The target is a bacterial YgiT-type zinc finger domain-containing protein.

Target sequence: MKCVICKLGETRPGTATITLSRDGTTLVVKGVPASVCANCGEEYVDEGTAARLLRTAEEAARAGVQVDVREYVAA

Starting nanobody, numbered sequentially along the chain: QVQLVESGGGLVQAGGSLRLSCAASGRISSTDPMGWYRQAPGKQRELVAAIIGEDFTDYGDFVKGRFTISRGNAKNTVYLQMNSLSVEDTAVYYCAARKHFINLDKLSNPNRWEYWGQGTQVTVSS

The two are predicted to dock like this:
């Protein structure tokens, strides 16, 4: 798709590293599926994937996790 | 298309409080960032606060715990509670939104936001 930020590049399938922080908890998720702009590098994570990441970070915070680094796991 | 409408600005005495509201028209998911920027005369727009979901928040360094961003039950509304205001907080405050998830730390760059409100003036008198 055409990048909505730079308006010049097309996105390609790729991955992103996403960092989420709340309430003293930091979650880093590597290998998150994303569409990445070939021109500016903007990373687009779809709504379903983003919702899973937020739920995971919320669960980690409830469990008292301070820092966790993991690979993205589909479904 | 998303349209953003700010309200709650006005004149307030130093040390006082104001609550800004921003309502989005159109579809905004809870995973889509919303936030507040401000611009004082002669200065660049700067991030005041950003929120993803209900609890993933970031603030500009100048906020120093005085402001709180929150998101309404409908997810289409974001609020900024501003306490302990000083004359340095005088600015036009803009609501912003983005339809794609991104790490919070990238939201201090105004070029990463897709939609902007018209702005609401906040004036703090000494």
């Amino acid at each position: 798709m055409k990048c909505v930020i730079c308006k010049l590049g097309e996105t390609r399938p790729g991955t992103a590293t996403i960092t989420l922080s709340r309430d003293g908890t930091t979650l880093v998720v590597k290998g998150v599926p994303a569409s990445v702009c070939a021109n500016c590098g903007e990373e687009y994570v779809d709504e379903g994937t983003a919702a899973r990441l937020l739920r995971t970070a919320e669960e980690a915070a409830r469990a008292g996790v301070q820092v966790d680094v993991r690979e993205y796991v589909a479904a | 298309q998303v349209q953003l409408v700010e309200s709650g600005g006005g004149l307030v005495q130093a040390g006082g409080s104001l609550r800004l509201s921003c309502a989005a028209s159109g579809r905004i998911s809870s995973t889509d960032p919303m936030g507040w920027y401000r611009q004082a005369p002669g200065k660049q727009r700067e991030l005041v606060a950003a929120i993803i979901g209900e609890d993933f928040t970031d603030y500009g360094d100048f906020v120093k715990g005085r402001f709180t961003i929150s998101r309404g039950n409908a997810k289409n509304t974001v609020y900024l509670q501003m306490n302990s205001l000083s004359v340095e907080d005088t600015a036009v405050y803009y609501c912003a939104a983005r339809k794609h998830f991104i790490n919070l730390d990238k939201l201090s760059n105004p070029n990463r936001w897709e939609y902007w409100g018209q702005g609401t003036q906040v004036t703090v008198s000494s």

All structures and binding effects here are computed predictions, and none is an experimental measurement.

Round 1 tries F56→L/R112→K on the binder. F56, in CDR2, lies against the target's S21, R22, L54 and A57, while R112, in CDR3, forms a salt bridge with target E42. The variant is predicted to bind about equally well, so the starting design stays. Lysine keeps the salt bridge, and leucine only grazes the target. The pair seems tolerated because it preserves a positive charge at one site and a hydrophobic side chain at the other.

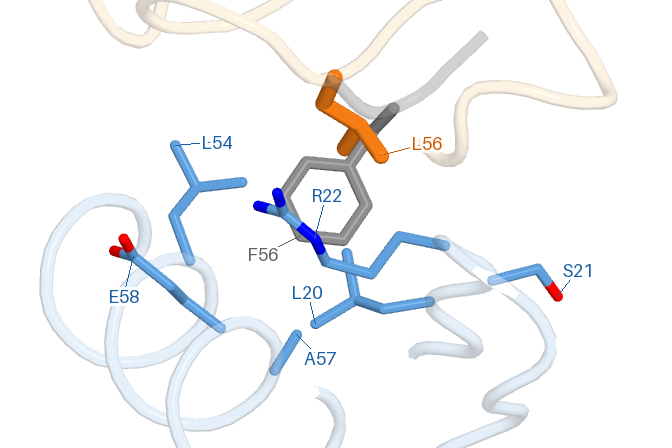
F56→L near target L20, S21, R22 and L54, with the old side chain gray, the new one orange and target residues blue. In every panel, a dashed line is a polar contact in that particular model; the text follows the consensus of the predictions, so the two can differ.

Round 2 makes H100→Y in CDR3, where the histidine rests against target Y44. The predicted effect on binding is neutral, and the mutation is not kept. Tyrosine holds on to Y44 and also reaches target M1, so one ring apparently substitutes for the other in this design.

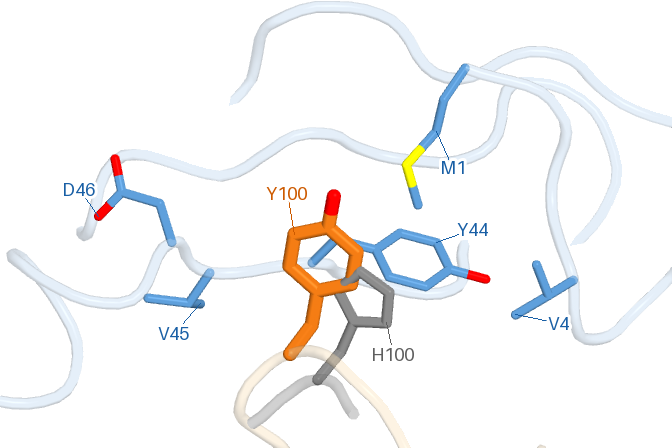
H100→Y beside target M1, Y44 and V45.

Round 3 tests F56→L/R98→M, changing the CDR2 phenylalanine again along with a CDR3 arginine that pairs with target E42. Adding these to the starting design loosens its predicted grip. No reliable binding pose emerges, so there are no new contacts to read. Since F56→L was tolerated in round 1, the lost charge at 98 is the likelier cause.

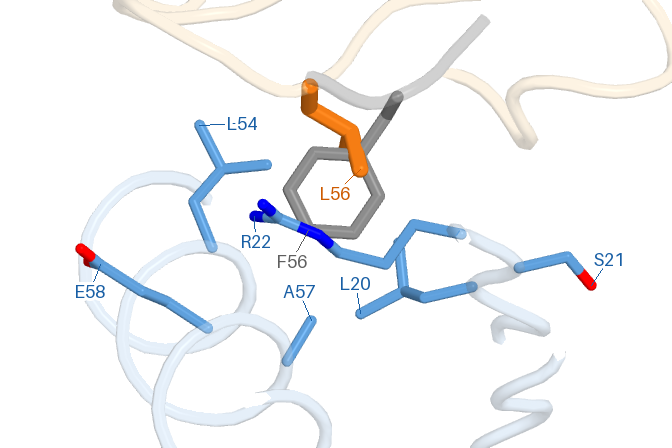
F56→L among target S21, R22, L54 and A57.

Round 4 introduces E54→D/F101→M. The binder's E54 has no stable contact with the target, while its F101 sits against target I18, L20, V45 and A50. Predicted binding goes up sharply, and this becomes the best design so far.

The binder's D54 has no stable partner either, and M101 only brushes target E42 and V45. The gains appear at binder R98, which now touches target I5 and Y44 and hydrogen-bonds to the backbone of E43. A flexible methionine may let CDR3 settle better than the rigid ring did, though the two mutations cannot be judged separately.

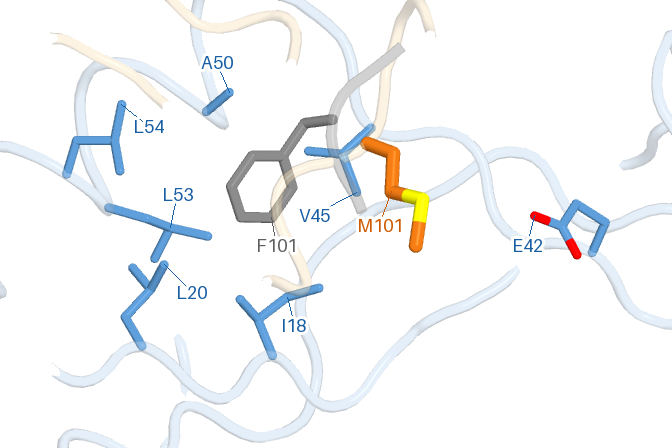
F101→M with target I18, L20, E42, V45 and A50.

Round 5 tries H100→L/N103→V. Binder H100 touches target Y44 and shares a backbone hydrogen bond with V45. Binder N103 lies against target I18 and hydrogen-bonds to the backbone of T17 and T19. With both installed, the nanobody is expected to be a far inferior binder. The new side chains still touch Y44 and I18, but the hydrogen bonds at both positions vanish, as does the one from binder R98 to target E43. Hydrophobic contact seems a poor substitute for bonds to the target's backbone.

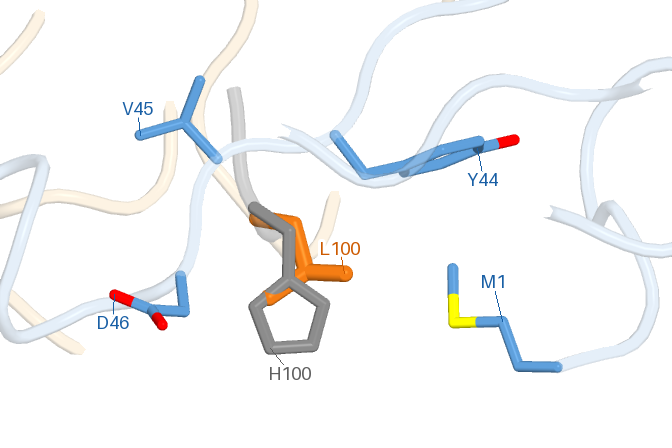
H100→L next to target Y44, V45 and D46.

Round 6 makes M101→P, replacing the methionine that brushes target E42 and V45. This variant is predicted to bind much worse than the best design so far. Proline fits against target V45 and A50, but the neighboring binder H100 loses its backbone bond to V45, and R98 leaves target I5 and Y44. Proline's constrained backbone probably distorts the loop.

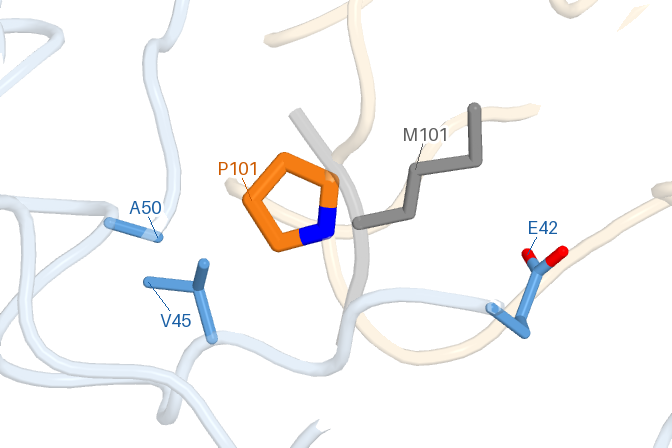
M101→P near target E42, V45 and A50.

Round 7 tests D55→H/I102→F. Binder D55 forms a salt bridge with target R22 but also sits near the negative E58. Binder I102 nestles against target I18, A50 and L53. The computed effect on binding is unfavorable. Histidine touches R22 without the salt bridge, and phenylalanine leaves the hydrophobic patch to skim target E42 and E43. The ring may be too bulky for that patch, although either mutation could contribute.

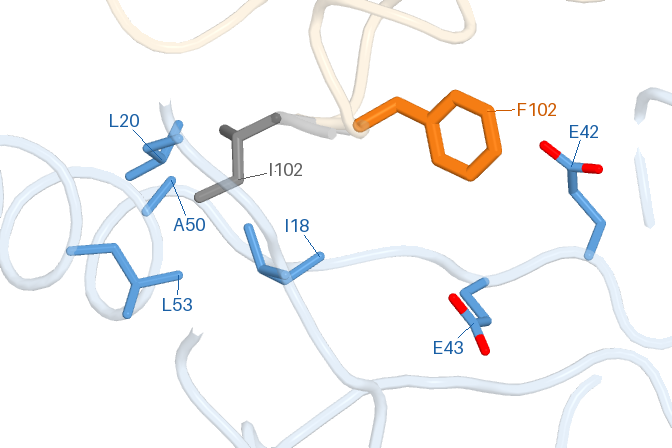
I102→F with target I18, E42, E43, A50 and L53.

Round 8 makes D55→G alone, removing the aspartate that lies near target R22 and E58. Grafting it onto the best design so far improves the modelled grip, and it is carried forward. Glycine hardly contacts R22, which in this design pairs with the binder's D54, itself now near E58. Having one fewer acid in this region may ease repulsion, and glycine may also help the CDR2 turn.

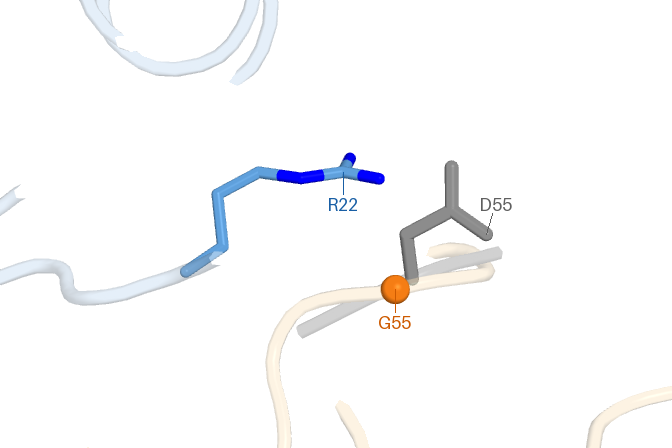
D55→G beside target R22.

Round 9 tries D54→E/I102→L, altering the binder's partner for target R22 and its contact with target I18, A50 and L53. Predicted binding is flat, and neither mutation is kept. The glutamate finds no lasting partner, while leucine covers the same patch as isoleucine and adds target L54. Both changes may be minor, or a loss and a gain may cancel.

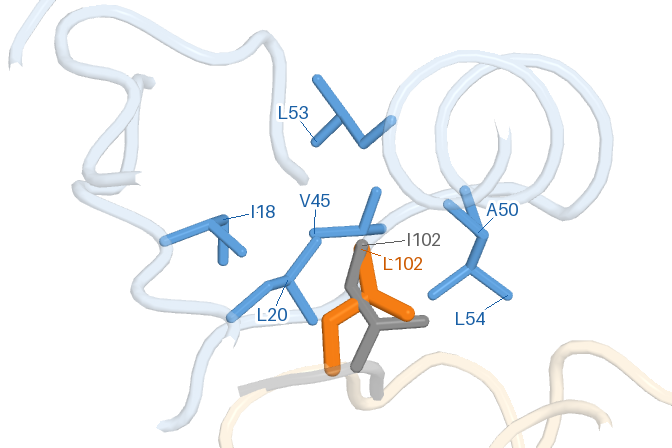
I102→L among target I18, A50, L53 and L54.

Round 10 introduces F56→S/I102→L. Binder F56 now spans target L20, R22, L54, A57 and E58, and I102 occupies its hydrophobic patch. With these installed, the design is predicted to be an inferior binder. Leucine makes the same contacts as in round 9, but serine trades the ring's broad coverage for a hydrogen bond to the backbone of target S21. Lost hydrophobic contact at 56 is the likely cost.

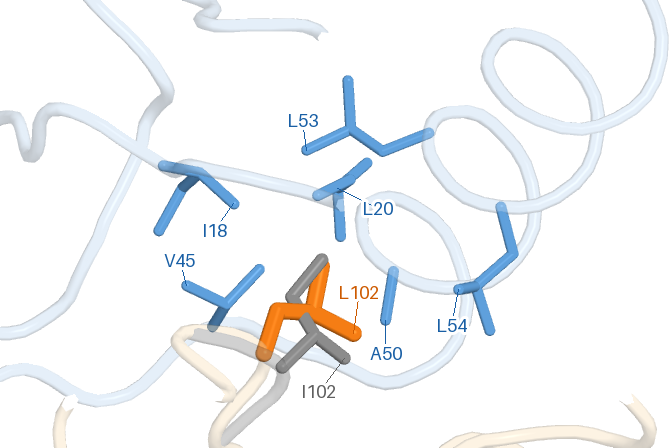
I102→L with target I18, L20, A50, L53 and L54.

Round 11 tests I102→L/N103→W. Both original residues touch target I18, and the asparagine also bonds to the backbone of T17 and T19. The variant is expected to bind worse. Tryptophan keeps the T17 bond, loses the T19 bond and spreads across target I18, E43 and V45. Leucine ends up off the hydrophobic patch, grazing target E42. Since it fitted there in the previous two rounds, its large new neighbor probably displaces it.

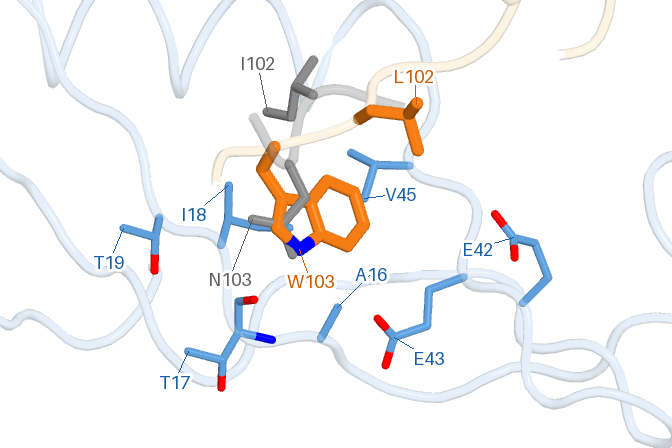
I102→L/N103→W near target T17, I18, T19, E42, E43 and V45.

Round 12 makes R98→I/M101→W. Binder R98 pairs with target E42, bonds to the E43 backbone and lies along I5 and Y44, whereas M101 touches the target only lightly. The predicted effect is strongly unfavorable. Isoleucine makes no stable contact, tryptophan just skims target E43 and Y44, and binder H100 loses its bond to target V45. Losing the arginine could explain much of this, but the tryptophan's share is unknown.

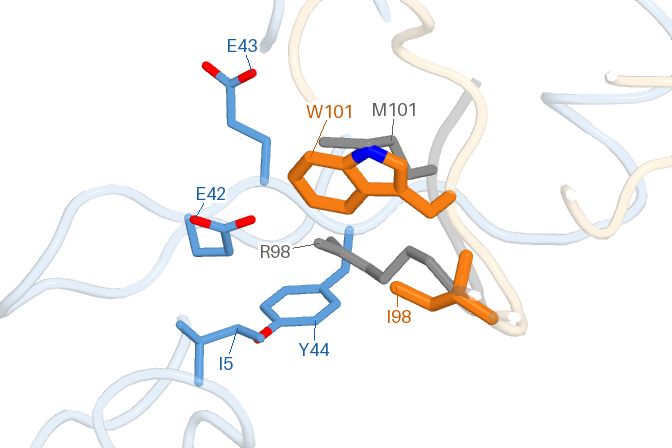
R98→I/M101→W with target I5, E42, E43 and Y44.

Round 13 tries G55→D/I102→F, replacing the glycine that brushes target R22 and the isoleucine against target I18, A50 and L53. Adding them to the best design so far greatly loosens its predicted grip. Aspartate regains the R22 salt bridge along with its closeness to target E58. Phenylalanine again loses most of the patch, and binder H100's backbone bond breaks. Undoing round 8 likely compounds a poor fit at 102.

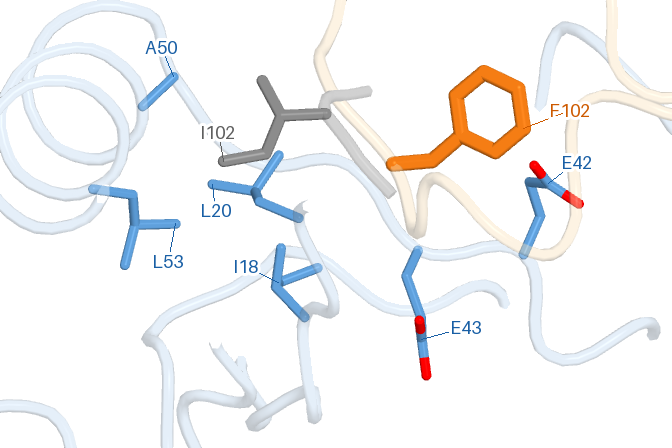
I102→F beside target I18, E42, E43, A50 and L53.

Round 14 returns to H100→Y, in a design where the histidine both touches target Y44 and bonds to the V45 backbone. Computed binding goes down. Tyrosine contacts target M1, Y44 and D46, but the backbone bond is lost, and binder R98 gives up its hold on target I5 and the E43 backbone. A swap that was neutral in round 2 probably costs more here because it disturbs contacts the starting design lacked.

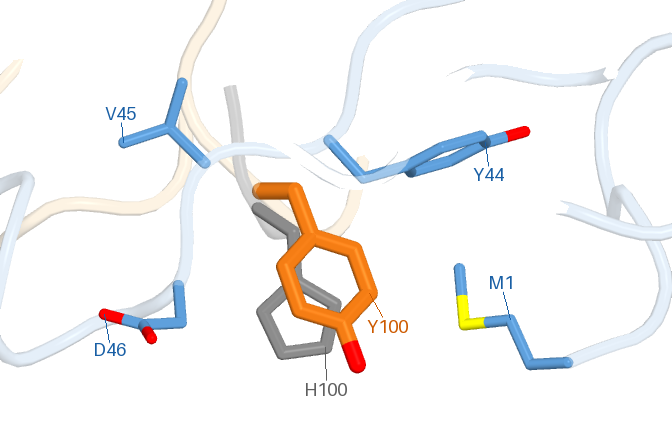
H100→Y with target M1, Y44, V45 and D46.

Round 15 tests H100→I/N103→K, at the binder positions that bond to the target backbone at V45, T17 and T19. With this pair in place, the nanobody is predicted to be a much poorer binder. Its pose is too uncertain for contacts to explain the result, though the outcome echoes round 5, which replaced the same two residues.

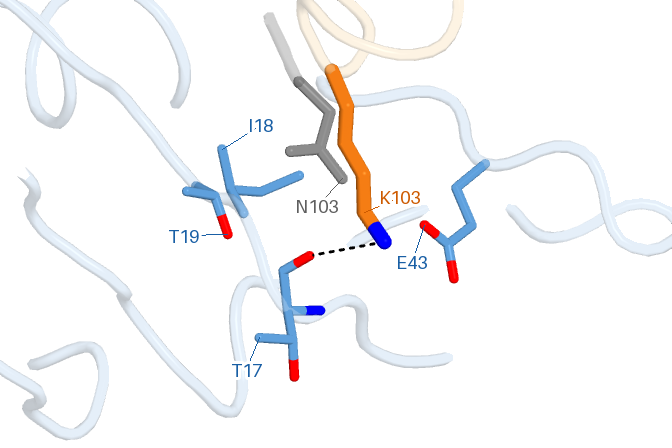
N103→K near target T17, I18, T19 and E43.

Round 16 makes R98→I by itself, replacing the arginine that engages target I5, E42, E43 and Y44. The variant is predicted to bind far worse. Isoleucine holds none of those contacts. Binder H100 also loses its bond to target V45, and binder I102 slips off target I18 and A50. The long, charged arginine appears to anchor this whole stretch of CDR3.

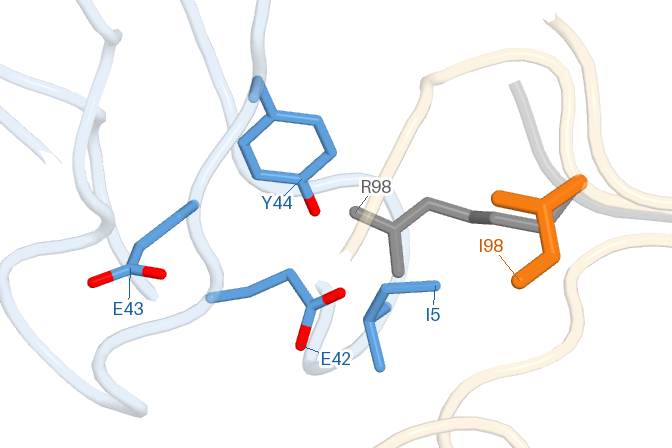
R98→I among target I5, E42, E43 and Y44.

Round 17 moves to CDR1 with T31→M. The threonine sits against A50, A51 and L54 on the target's helix. The modelled effect on binding is strongly unfavorable. Methionine keeps those contacts and adds target E47, but binder S29 loses its hydrogen bond to E47, and R98 comes away from target Y44. The longer side chain may crowd the helix and shift the binder.

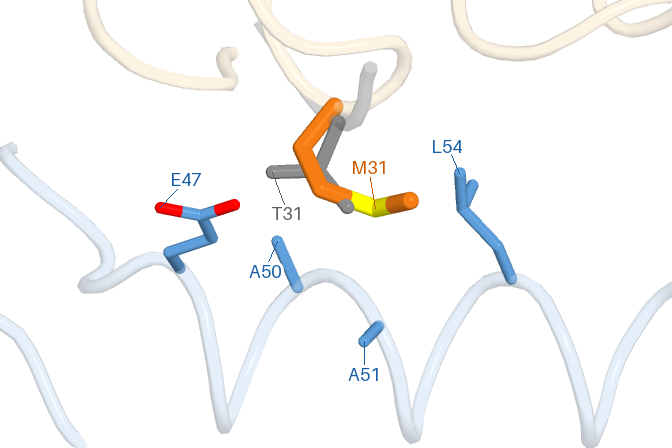
T31→M beside target E47, A50, A51 and L54.

Round 18 tries D105→Y in CDR3, where the aspartate only grazes target T19. Grafting it onto the best design so far improves the predicted grip, and it is kept. Tyrosine rests against T19, with no contacts gained or lost elsewhere. Its broad ring probably covers this part of the strand better than a short, charged side chain can.

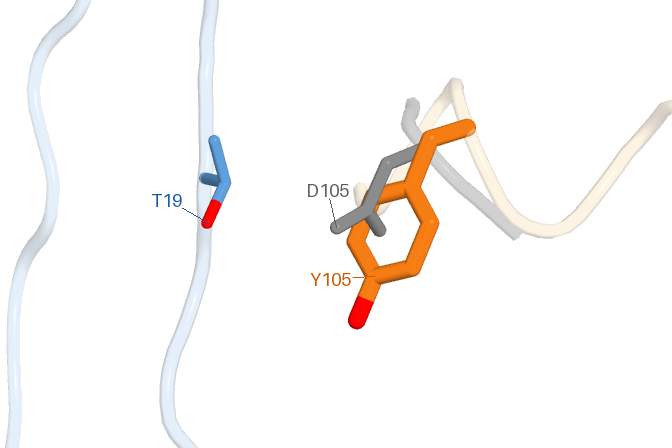
D105→Y next to target T19.

The best design overall carries E54→D/D55→G/F101→M/D105→Y and is predicted to bind far better than the start, with a confidently modelled interface.

Final sequence: QVQLVESGGGLVQAGGSLRLSCAASGRISSTDPMGWYRQAPGKQRELVAAIIGDGFTDYGDFVKGRFTISRGNAKNTVYLQMNSLSVEDTAVYYCAARKHMINLYKLSNPNRWEYWGQGTQVTVSS

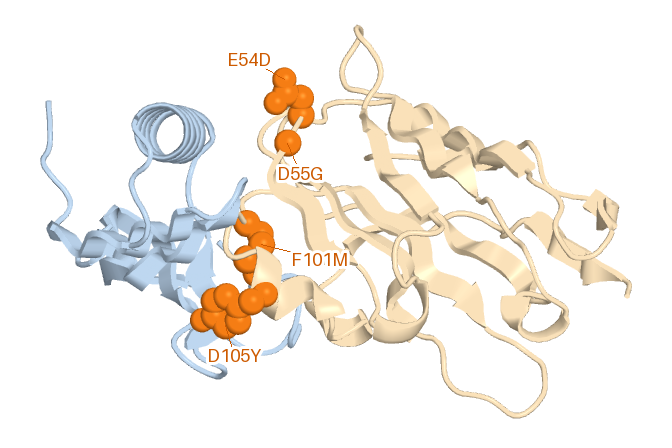
The whole final complex, with the target pale blue, the binder pale orange and the side chains that differ from the start as orange spheres.

Against this target, the predictions favor a binder whose CDR3 combines charge pairing with hydrogen bonds to the target's backbone. That means arginine at 98 for target E42 and E43, histidine at 100 beside target Y44 and V45, and asparagine at 103 for target T17 and T19. Position 102 suits isoleucine, or probably leucine, against target I18, A50 and L53, and 105 suits tyrosine over target T19. Methionine is favored at 101, although its gain came together with E54→D. The binder's K106 and R112 add salt bridges to target E43 and E42.

Outside CDR3, the predictions favor a compact threonine at 31 against the helix, leaving binder S29 to bond with target E47. They also favor aspartate at 54 for target R22, glycine at 55 and a sizeable hydrophobic side chain at 56.

They argue against removing R98, placing proline at 101, or using methionine at 31 or tyrosine at 100. Variants with serine at 56, phenylalanine at 102 or tryptophan at 103 also fare poorly, though each was tried only alongside another mutation. A side chain that touches more of the target often lowers predicted binding when it costs its neighbors their hydrogen bonds.